Biochemist: The target is a YebG family protein from Gammaproteobacteria, possibly just one domain of it. Where does our 93-residue minibinder sit?

Structural biologist: Along a strand near the target's N-terminus and against a neighbouring helix. All the structures and binding outcomes here come from computed models of the complex, not from measurement.

Biochemist: The target sequence is MAVEVLYRSSRDPERLFMDKAEADRYDKMLELAESLAEVLQKAVPDLTDKQAEDVGIYMARHRDLFAKAFKSQPDVLAELNGKESA

The starting binder is QPGPFSFRFRSGNYEIIVRFYDPEDAGEGFRAFFLEALEEEPEPEELMEAFRDFAAFLYYYAKHNPDPEERREAMELFEEARRIFIEALKRSQ

In silico complex, binder last:
């Protein structure tokens, strides 16, 4: 196509989206991941920056499932224990 | 031909990028850029930077394109972009 309109989260300059809503969801996921990494590293000071980042991203990627678990259904997290990563 | 050509501005938490590979698409590119800017209402500084980059591209293309019809069209787009940009700056004040 001759002209493209693309969207990019300020938090990850290497990822381009053709859909504004996808870029926004991705940016919000990264924002949550950063907050989680900070909190987790406070709780476990021996976590490396990489470990905290990786866990933060993992939890943020599955945020809807974690939200259910925190609210009322802790057992739903078992789905992650049996799943293979994509 | 040099490319791809991309022109960007920030709006809130993300950046909007208009990209094209053929200088002949500059008119469509500017139109897409303008429509996004109208919708997003970026800060004047972001709009100024984006306009400067786009105008420089149009001026360069107009100066170095061997096709006289394309040179004329590029200069018309440049002048149109300039008028629109100046008007937008007045409204933001």
């Amino acid at each position: 196509m001759a002209v493209e309109v693309l969207y990019r989260s300020s938090r990850d300059p290497e990822r381009l989206f053709m859909d504004k809503a996808e870029a926004d969801r991705y940016d919000k996921m990264l924002e949550l991941a950063e907050s989680l990494a900070e909190v987790l590293q406070k709780a476990v000071p021996d976590l490396t920056d990489k470990q905290a980042e990786d866990v933060g991203i993992y939890m943020a990627r599955h945020r809807d499932l974690f939200a259910k678990a925190f609210k009322s259904q802790p057992d739903v997290l078992a789905e992650l224990n049996g799943k293979e990563s994509a | 031909q040099p490319g791809p050509f991309s022109f960007r501005f920030r709006s809130g938490n993300y950046e909007i990028i208009v990209r094209f590979y053929d200088p002949e698409d500059a008119g469509e590119g500017f139109r897409a850029f303008f429509l996004e800017a109208l919708e997003e209402e970026p800060e004047p500084e972001e709009l100024m930077e984006a306009f400067r980059d786009f105008a420089a591209f149009l001026y360069y293309y107009a100066k170095h394109n061997p096709d006289p019809e394309e040179r004329r069209e590029a200069m018309e787009l440049f002048e149109e972009a300039r008028r629109i940009f100046i008007e937008a700056l007045k409204r933001s004040q």

How do they meet?

Structural biologist: The binder's second strand pairs with the target backbone at Glu4, Leu6 and Arg8, continuing to Ser10. Its first helix faces target Val3, Val5, Tyr7 and Lys20. Each trial edits the current lead and is compared with it.

Biochemist: Suppose I order D25I. Should it bind better or worse than the start?

Structural biologist: Far worse, by prediction. Binder Asp25, in the first helix, only grazes target Ala2 and Val3, yet isoleucine leaves no reliable pose. Such slight contacts don't explain that.

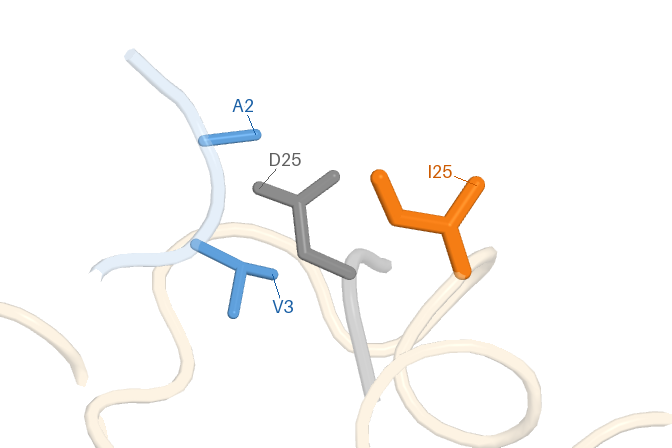
D25I laid onto the earlier pose near target Ala2 and Val3, with the old side chain gray, the new one orange and target residues blue. Throughout, dashed lines are the polar contacts of just the one model drawn; a bond that most other predictions lack is treated as absent in the text.

Biochemist: A colleague expects Y14I to bind more poorly. Is that so?

Structural biologist: No, predicted binding improves, making this the current lead. On the pairing strand, binder Tyr14 lies against target Tyr7 and Lys20. Isoleucine keeps Tyr7 and reaches Ala23 and Asp27 on the target helix. A compact aliphatic group seems to fit better there, although binder Glu36 loses its salt bridge to target Lys20.

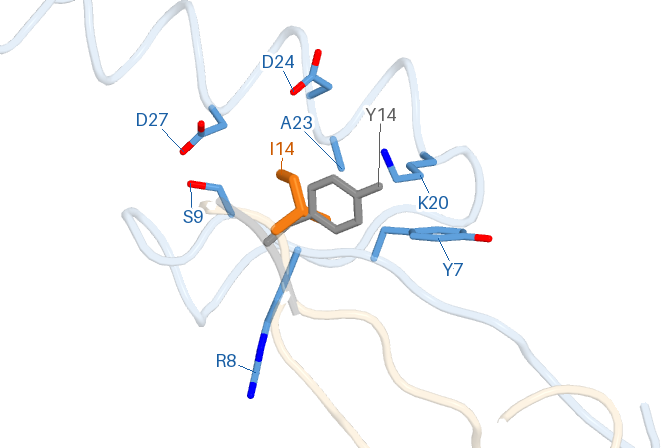
Y14I with target Tyr7, Lys20, Ala23 and Asp27.

Biochemist: Would R8F+Y21M+E36D+E40G make the binder better?

Structural biologist: Probably not; it looks far worse. Phe8 removes a like-charge pairing with target Arg8, and Met21 hardly touches the target. Asp36 keeps a hydrogen bond to target Tyr7 but loses Val5, while salt bridges vanish from binder position 40 to target Lys20 and binder Arg19 to target Glu4. The losses plausibly add up.

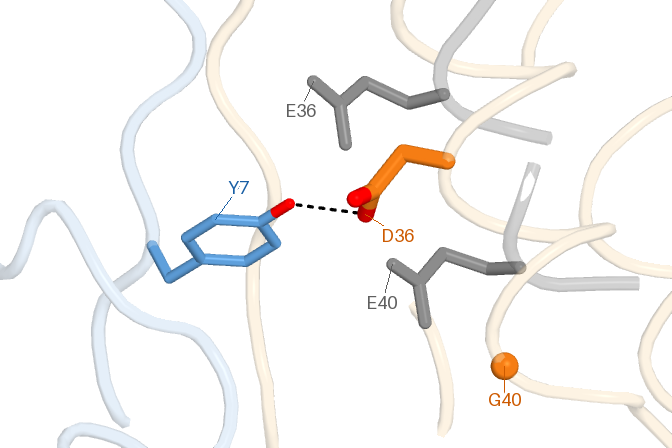
E36D and E40G near target Tyr7, with the old binder laid onto the new pose.

Biochemist: Might E15H+R19T+E36M be expected to bind more poorly?

Structural biologist: Yes, poorer binding is expected. His15 gains a hydrogen bond to target Ser10, but it and Thr19 give up the strand's salt bridges to target Arg8 and Glu4. Met36 touches target Tyr7 without the old hydrogen bond or Val5 contact. No single edit can be blamed.

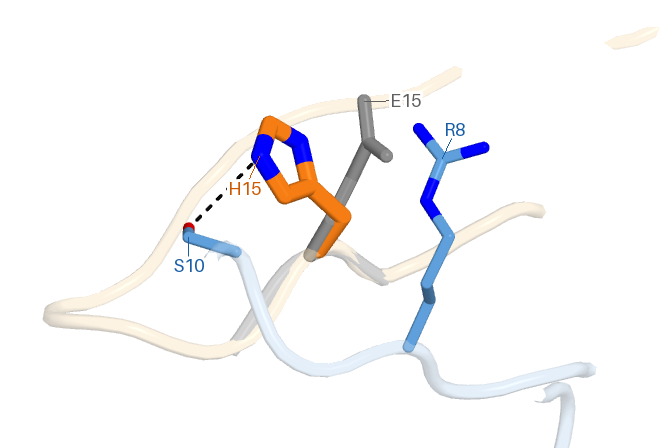
E15H with target Arg8 and Ser10.

Biochemist: In the model, does E15V+F33L+E40F tighten or loosen the complex?

Structural biologist: It tightens the modelled complex, and all three edits carry forward. Val15 trades the salt bridge with target Arg8 for packing against both Arg8 and Ser10, and valine suits strands. Phe40 trades its bridge for packing against target Tyr7 and Lys20. Leu33 makes no lasting target contact. Nonpolar packing may outweigh exposed ion pairs here, but the credit is shared.

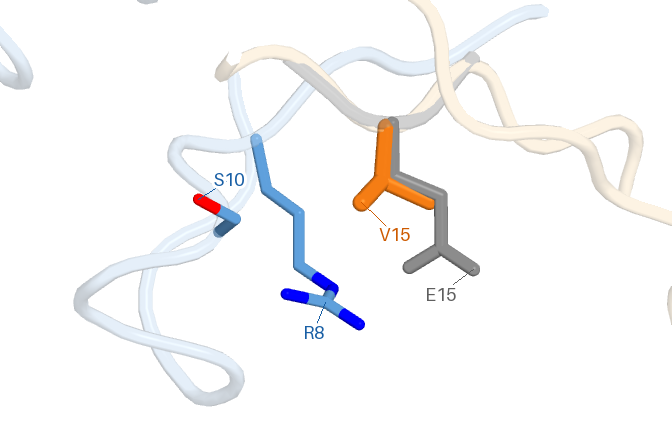
E15V with target Arg8 and Ser10.

Biochemist: Is N13K+D25N+E28L+F40Y worse at binding than the current lead?

Structural biologist: Yes, predicted to be far worse. In the loop before the pairing strand, Lys13 bridges to target Glu31 but approaches the like-charged Arg11. Asn25 remains peripheral, while Leu28 loses target Val3 and Tyr40 loses Tyr7 and Lys20. Binder Arg19's salt bridge also goes, and new contacts from binder Tyr21 apparently don't compensate.

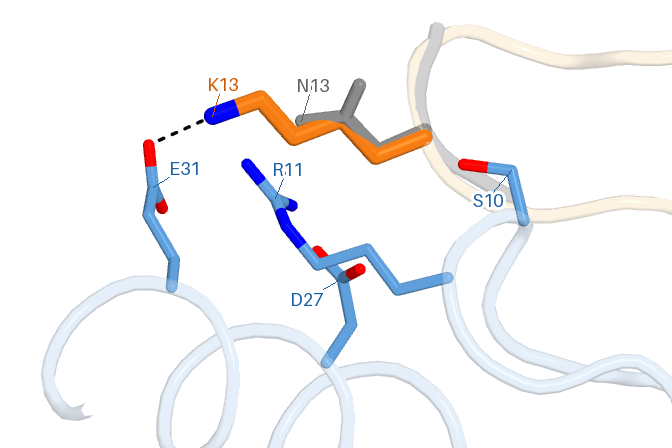
N13K with target Ser10, Arg11, Asp27 and Glu31.

Biochemist: If I order D25L, should I expect better or worse binding?

Structural biologist: Far worse is the prediction. As with isoleucine, the binder finds no dependable placement. Asp25's faint contacts with target Ala2 and Val3 again offer no explanation.

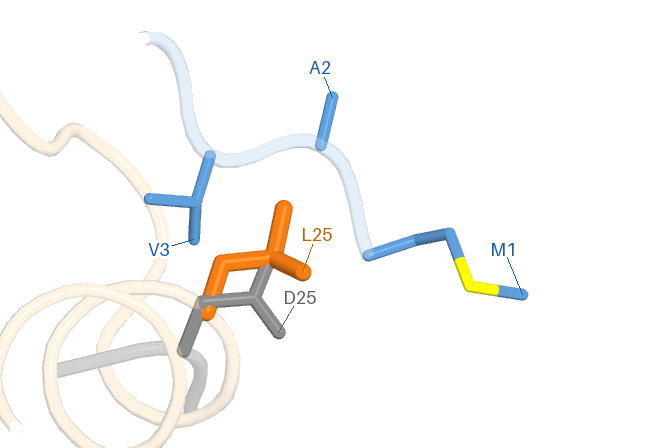
D25L laid onto the earlier pose near target Met1, Ala2 and Val3.

Biochemist: My colleague suspects A32K weakens binding. Do you agree?

Structural biologist: No, predicted binding is comparable, so the current lead stays. Binder Ala32, in the first helix, just brushes target Val3. Lysine lies against Val3 and Val5, presumably through its hydrocarbon stem, with no clear gain.

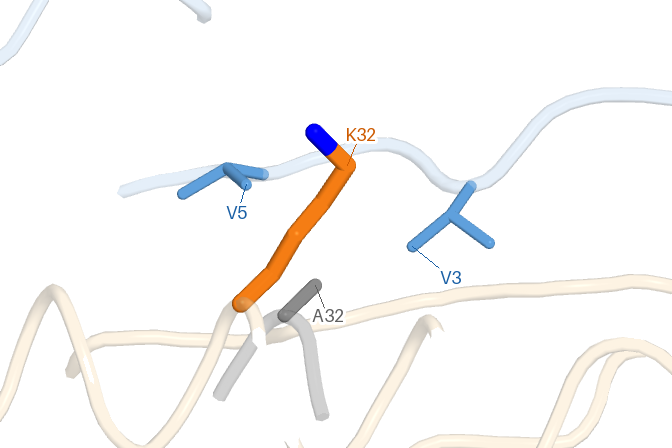
A32K with target Val3 and Val5.

Biochemist: Would N13T improve the binder?

Structural biologist: Probably not; it looks worse. Threonine keeps asparagine's hydrogen bonds to target Ser10 and adds one to Asp27. However, binder Ile17 loses target Leu6, and binder Phe40 loses target Tyr7. The new bond may come with a shift that costs packing elsewhere.

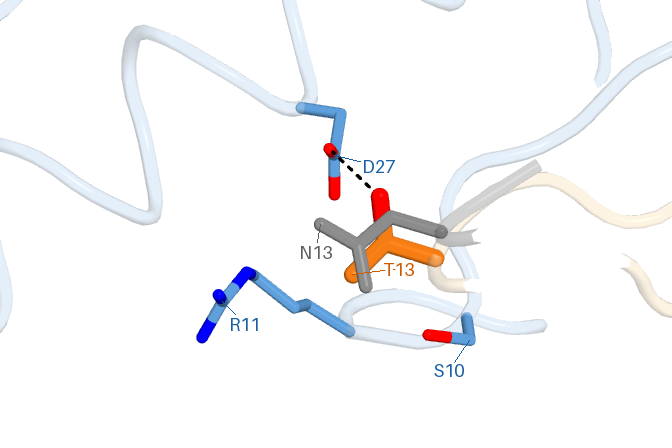
N13T with target Ser10, Arg11 and Asp27.

Biochemist: Might R19Q+Y21I+D25S+E36Q be expected to bind less well?

Structural biologist: Yes, much less well, with no credible modelled pose. The edits remove the charge that pairs binder Arg19 with target Glu4, alter Glu36 beside target Val5 and Tyr7, and change two marginal positions. Their effects can't be separated.

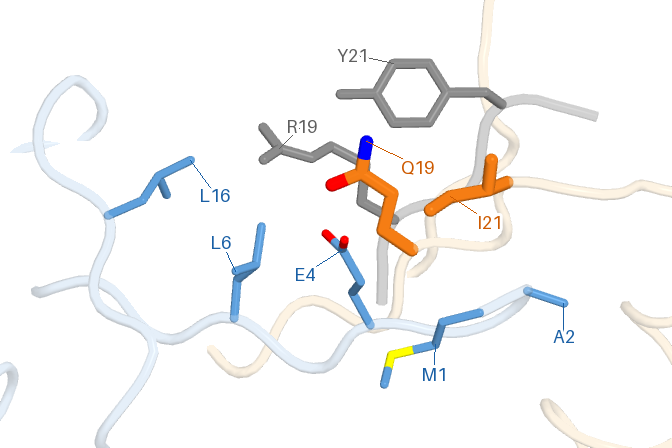
R19Q and Y21I near target Ala2, Glu4 and Leu6.

Biochemist: Does N13A+V15A+I17L tighten or loosen the modelled complex?

Structural biologist: It loosens it greatly in the model, leaving the pose uncertain. These binder positions normally meet target Leu6, Arg8 and Ser10. Alanine offers less surface, and both alanine and leucine favor strands less than valine and isoleucine, so the pairing may suffer.

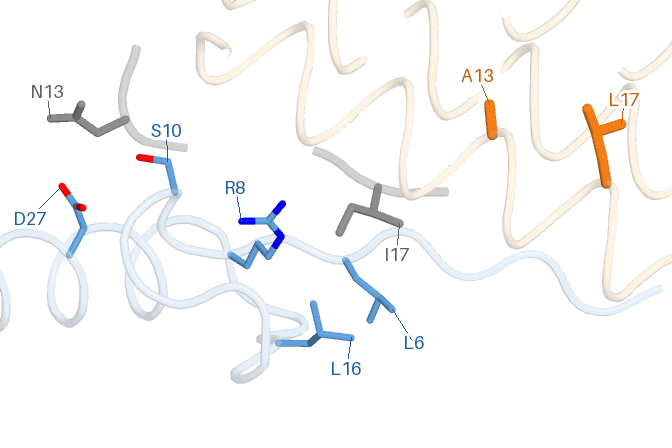
I17L and N13A laid onto the earlier pose near target Leu6, Arg8 and Ser10.

Biochemist: Does A32K+E36M+F51E+A62I bind worse than the current lead?

Structural biologist: No, it is predicted to bind better, and all four edits carry forward. Lys32 rests on target Val5. Met36 covers target Val5 and Tyr7, dropping glutamate's hydrogen bond. Glu51 and Ile62, in the second helix, make no steady target contact. Binder Ile14 gains target Asp24, while Phe40 loses target Tyr7. Methionine plausibly suits this nonpolar patch, but it also appeared in a weaker variant, and A32K alone changed little, so the cause is unresolved.

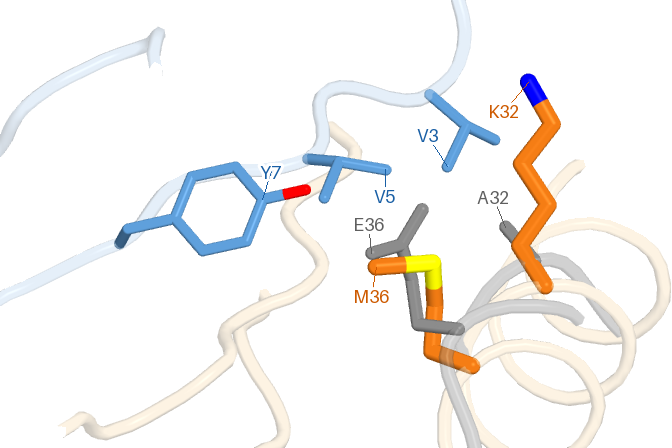
E36M and A32K with target Val3, Val5 and Tyr7.

Biochemist: Should I order R10N+I14R+I17S+D25W, or is it likely to bind worse?

Structural biologist: It is predicted to bind far worse, without a trustworthy pose. Binder positions 10 and 25 are peripheral, but Ile14 fits against target Tyr7, Ala23 and Asp24, and Ile17 against Leu6 and Arg8. Making both isoleucines polar could undo that packing.

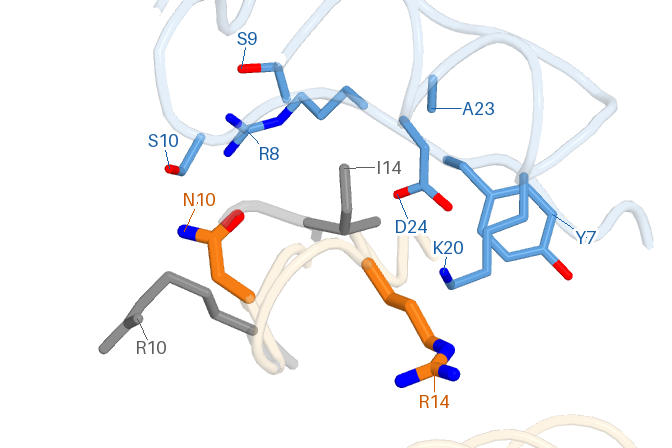
I14R and R10N laid onto the earlier pose near target Tyr7, Ser10, Ala23 and Asp24.

Biochemist: My colleague thinks D25L would also weaken the current lead. Is that true?

Structural biologist: No, predicted binding is comparable this time, and Asp25 stays. Leucine settles against target Ala2, and binder Val18 picks up target Val3. The same edit was very costly earlier, so tolerance apparently depends on the rest of the binder.

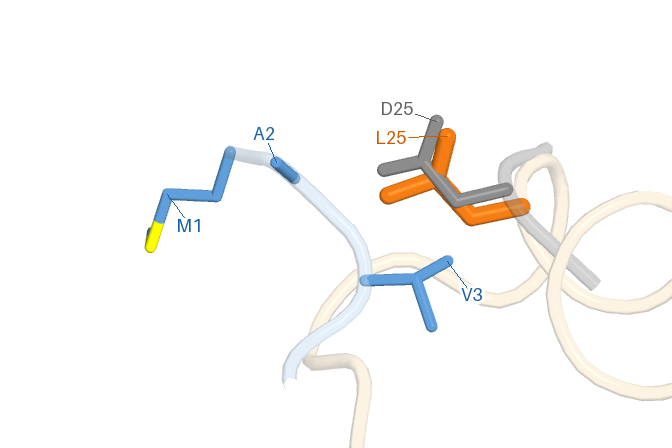
D25L with target Met1, Ala2 and Val3.

Biochemist: Would I14M+F20L+K32M+F40Y be an improvement?

Structural biologist: Probably not; it looks far worse. Met14, Met32 and Tyr40 add contacts with target Arg8, Val3 and Tyr7 respectively. But Leu20 only skims target Val3, where phenylalanine sat firmly, binder Arg19 loses its salt bridge, and binder Met36 loses target Tyr7. Those losses may outweigh the additions.

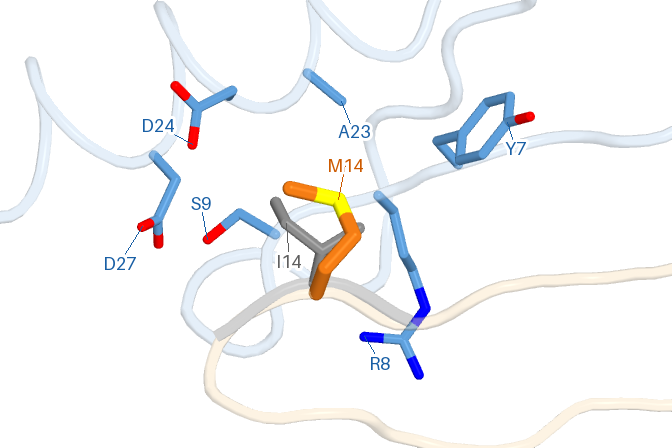
I14M with target Tyr7, Arg8, Ala23 and Asp24.

Biochemist: Might I14V be expected to bind more poorly?

Structural biologist: Yes, poorer binding is expected. Valine touches the same target residues, Tyr7, Ala23 and Asp24, so the contacts alone don't explain it. Being one carbon smaller, it may fill the space less fully.

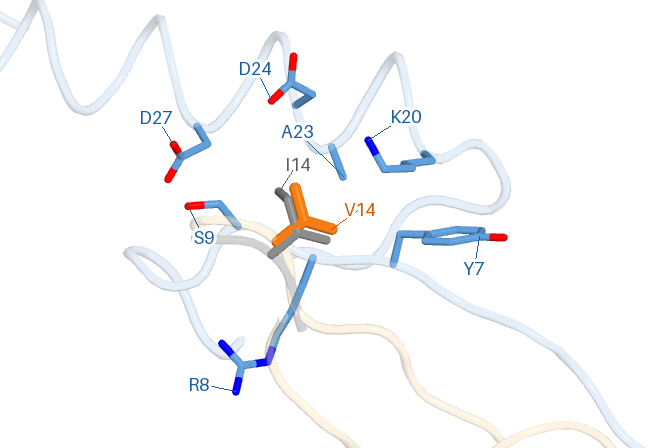
I14V with target Tyr7, Ala23 and Asp24.

Biochemist: Is the modelled complex tighter or looser with V15T+R19K+Y21H+M36I?

Structural biologist: Much looser, by prediction. Thr15 and Lys19 keep their backbone bonds, but the former loses packing with target Arg8 and Ser10, and the latter loses target Leu6 and the Glu4 salt bridge. His21 stays marginal, and Ile36 misses target Tyr7. Backbone pairing alone seems insufficient.

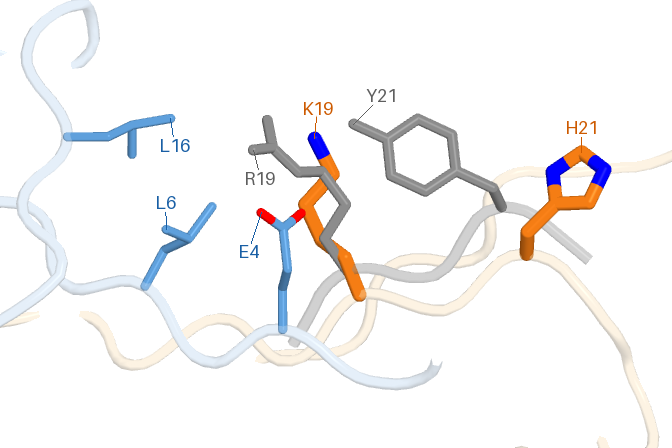
R19K and Y21H near target Glu4, Leu6 and Leu16.

Biochemist: Is N13Q+V15D+F20S a worse binder than the current lead?

Structural biologist: Yes, far worse in the prediction. Gln13 adds a hydrogen bond to target Ser10, Asp15 forms a salt bridge with target Arg8 but loses Ser10, and Ser20 still touches target Val3. The contacts hardly account for the drop; aspartate's low strand propensity or the missing aromatic ring might.

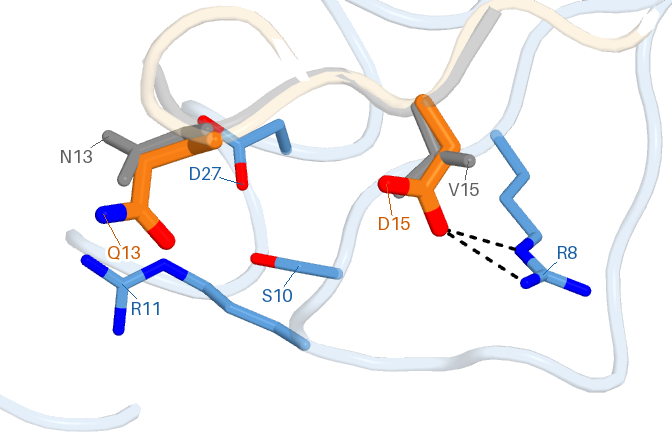
N13Q and V15D with target Arg8 and Ser10.

Biochemist: If I order I14L, should binding be better or worse?

Structural biologist: Neither; it is predicted to be about the same, so Ile14 stays. Leucine keeps target Ala23 and exchanges Tyr7 and Asp24 for Lys20. Together with the valine and tyrosine results, this suggests a preference for a medium-sized aliphatic group.

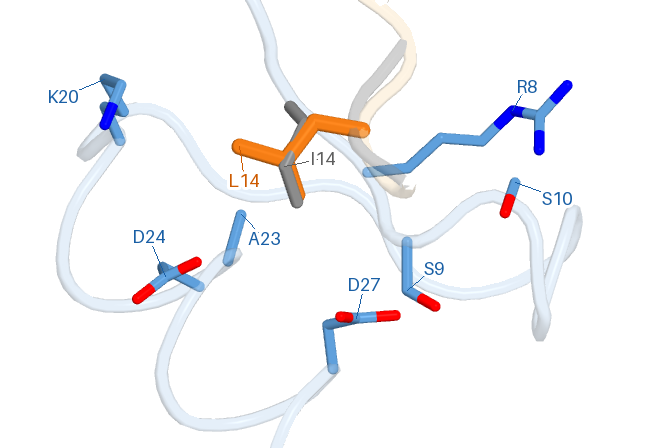
I14L with target Lys20, Ala23 and Asp24.

Biochemist: Which design is best overall, and what does this target want?

Structural biologist: The one combining Y14I+E15V+A32K+F33L+E36M+E40F+F51E+A62I, predicted to bind far better than the start, with a confidently modelled interface. Its sequence is QPGPFSFRFRSGNIVIIVRFYDPEDAGEGFRKLFLMALEFEPEPEELMEAERDFAAFLYYYIKHNPDPEERREAMELFEEARRIFIEALKRSQ

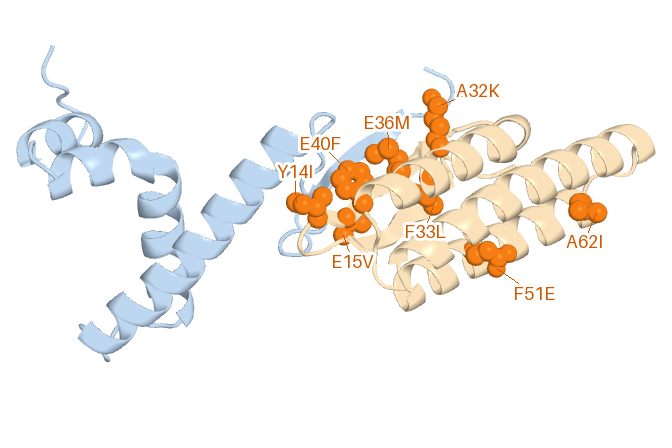
The final complex, with the target pale blue, the binder pale orange and side chains that differ from the start as orange spheres.

Structural biologist: The predictions favor a paired strand backed by nonpolar side chains. On the binder, that means Asn13 bonding to target Ser10, isoleucine or leucine at 14 against the target helix, and Val15 and Ile17 along target Leu6, Arg8 and Ser10. Ile16 meets target Tyr7, Phe20 covers target Val3, and Arg19 pairs with target Glu4. From the binder's helix, Lys32 and Met36 cover target Val5, Met36 also reaches Tyr7, and Phe40 lies against target Lys20. Many of these preferences rest on grouped edits, so they are tentative.

The predictions argue against tyrosine or valine at binder position 14, against stripping nonpolar bulk from the pairing strand, and against giving up packing for an extra polar bond. Replacing binder Asp25 is risky despite its slight contact, and brings no predicted gain in any variant tried.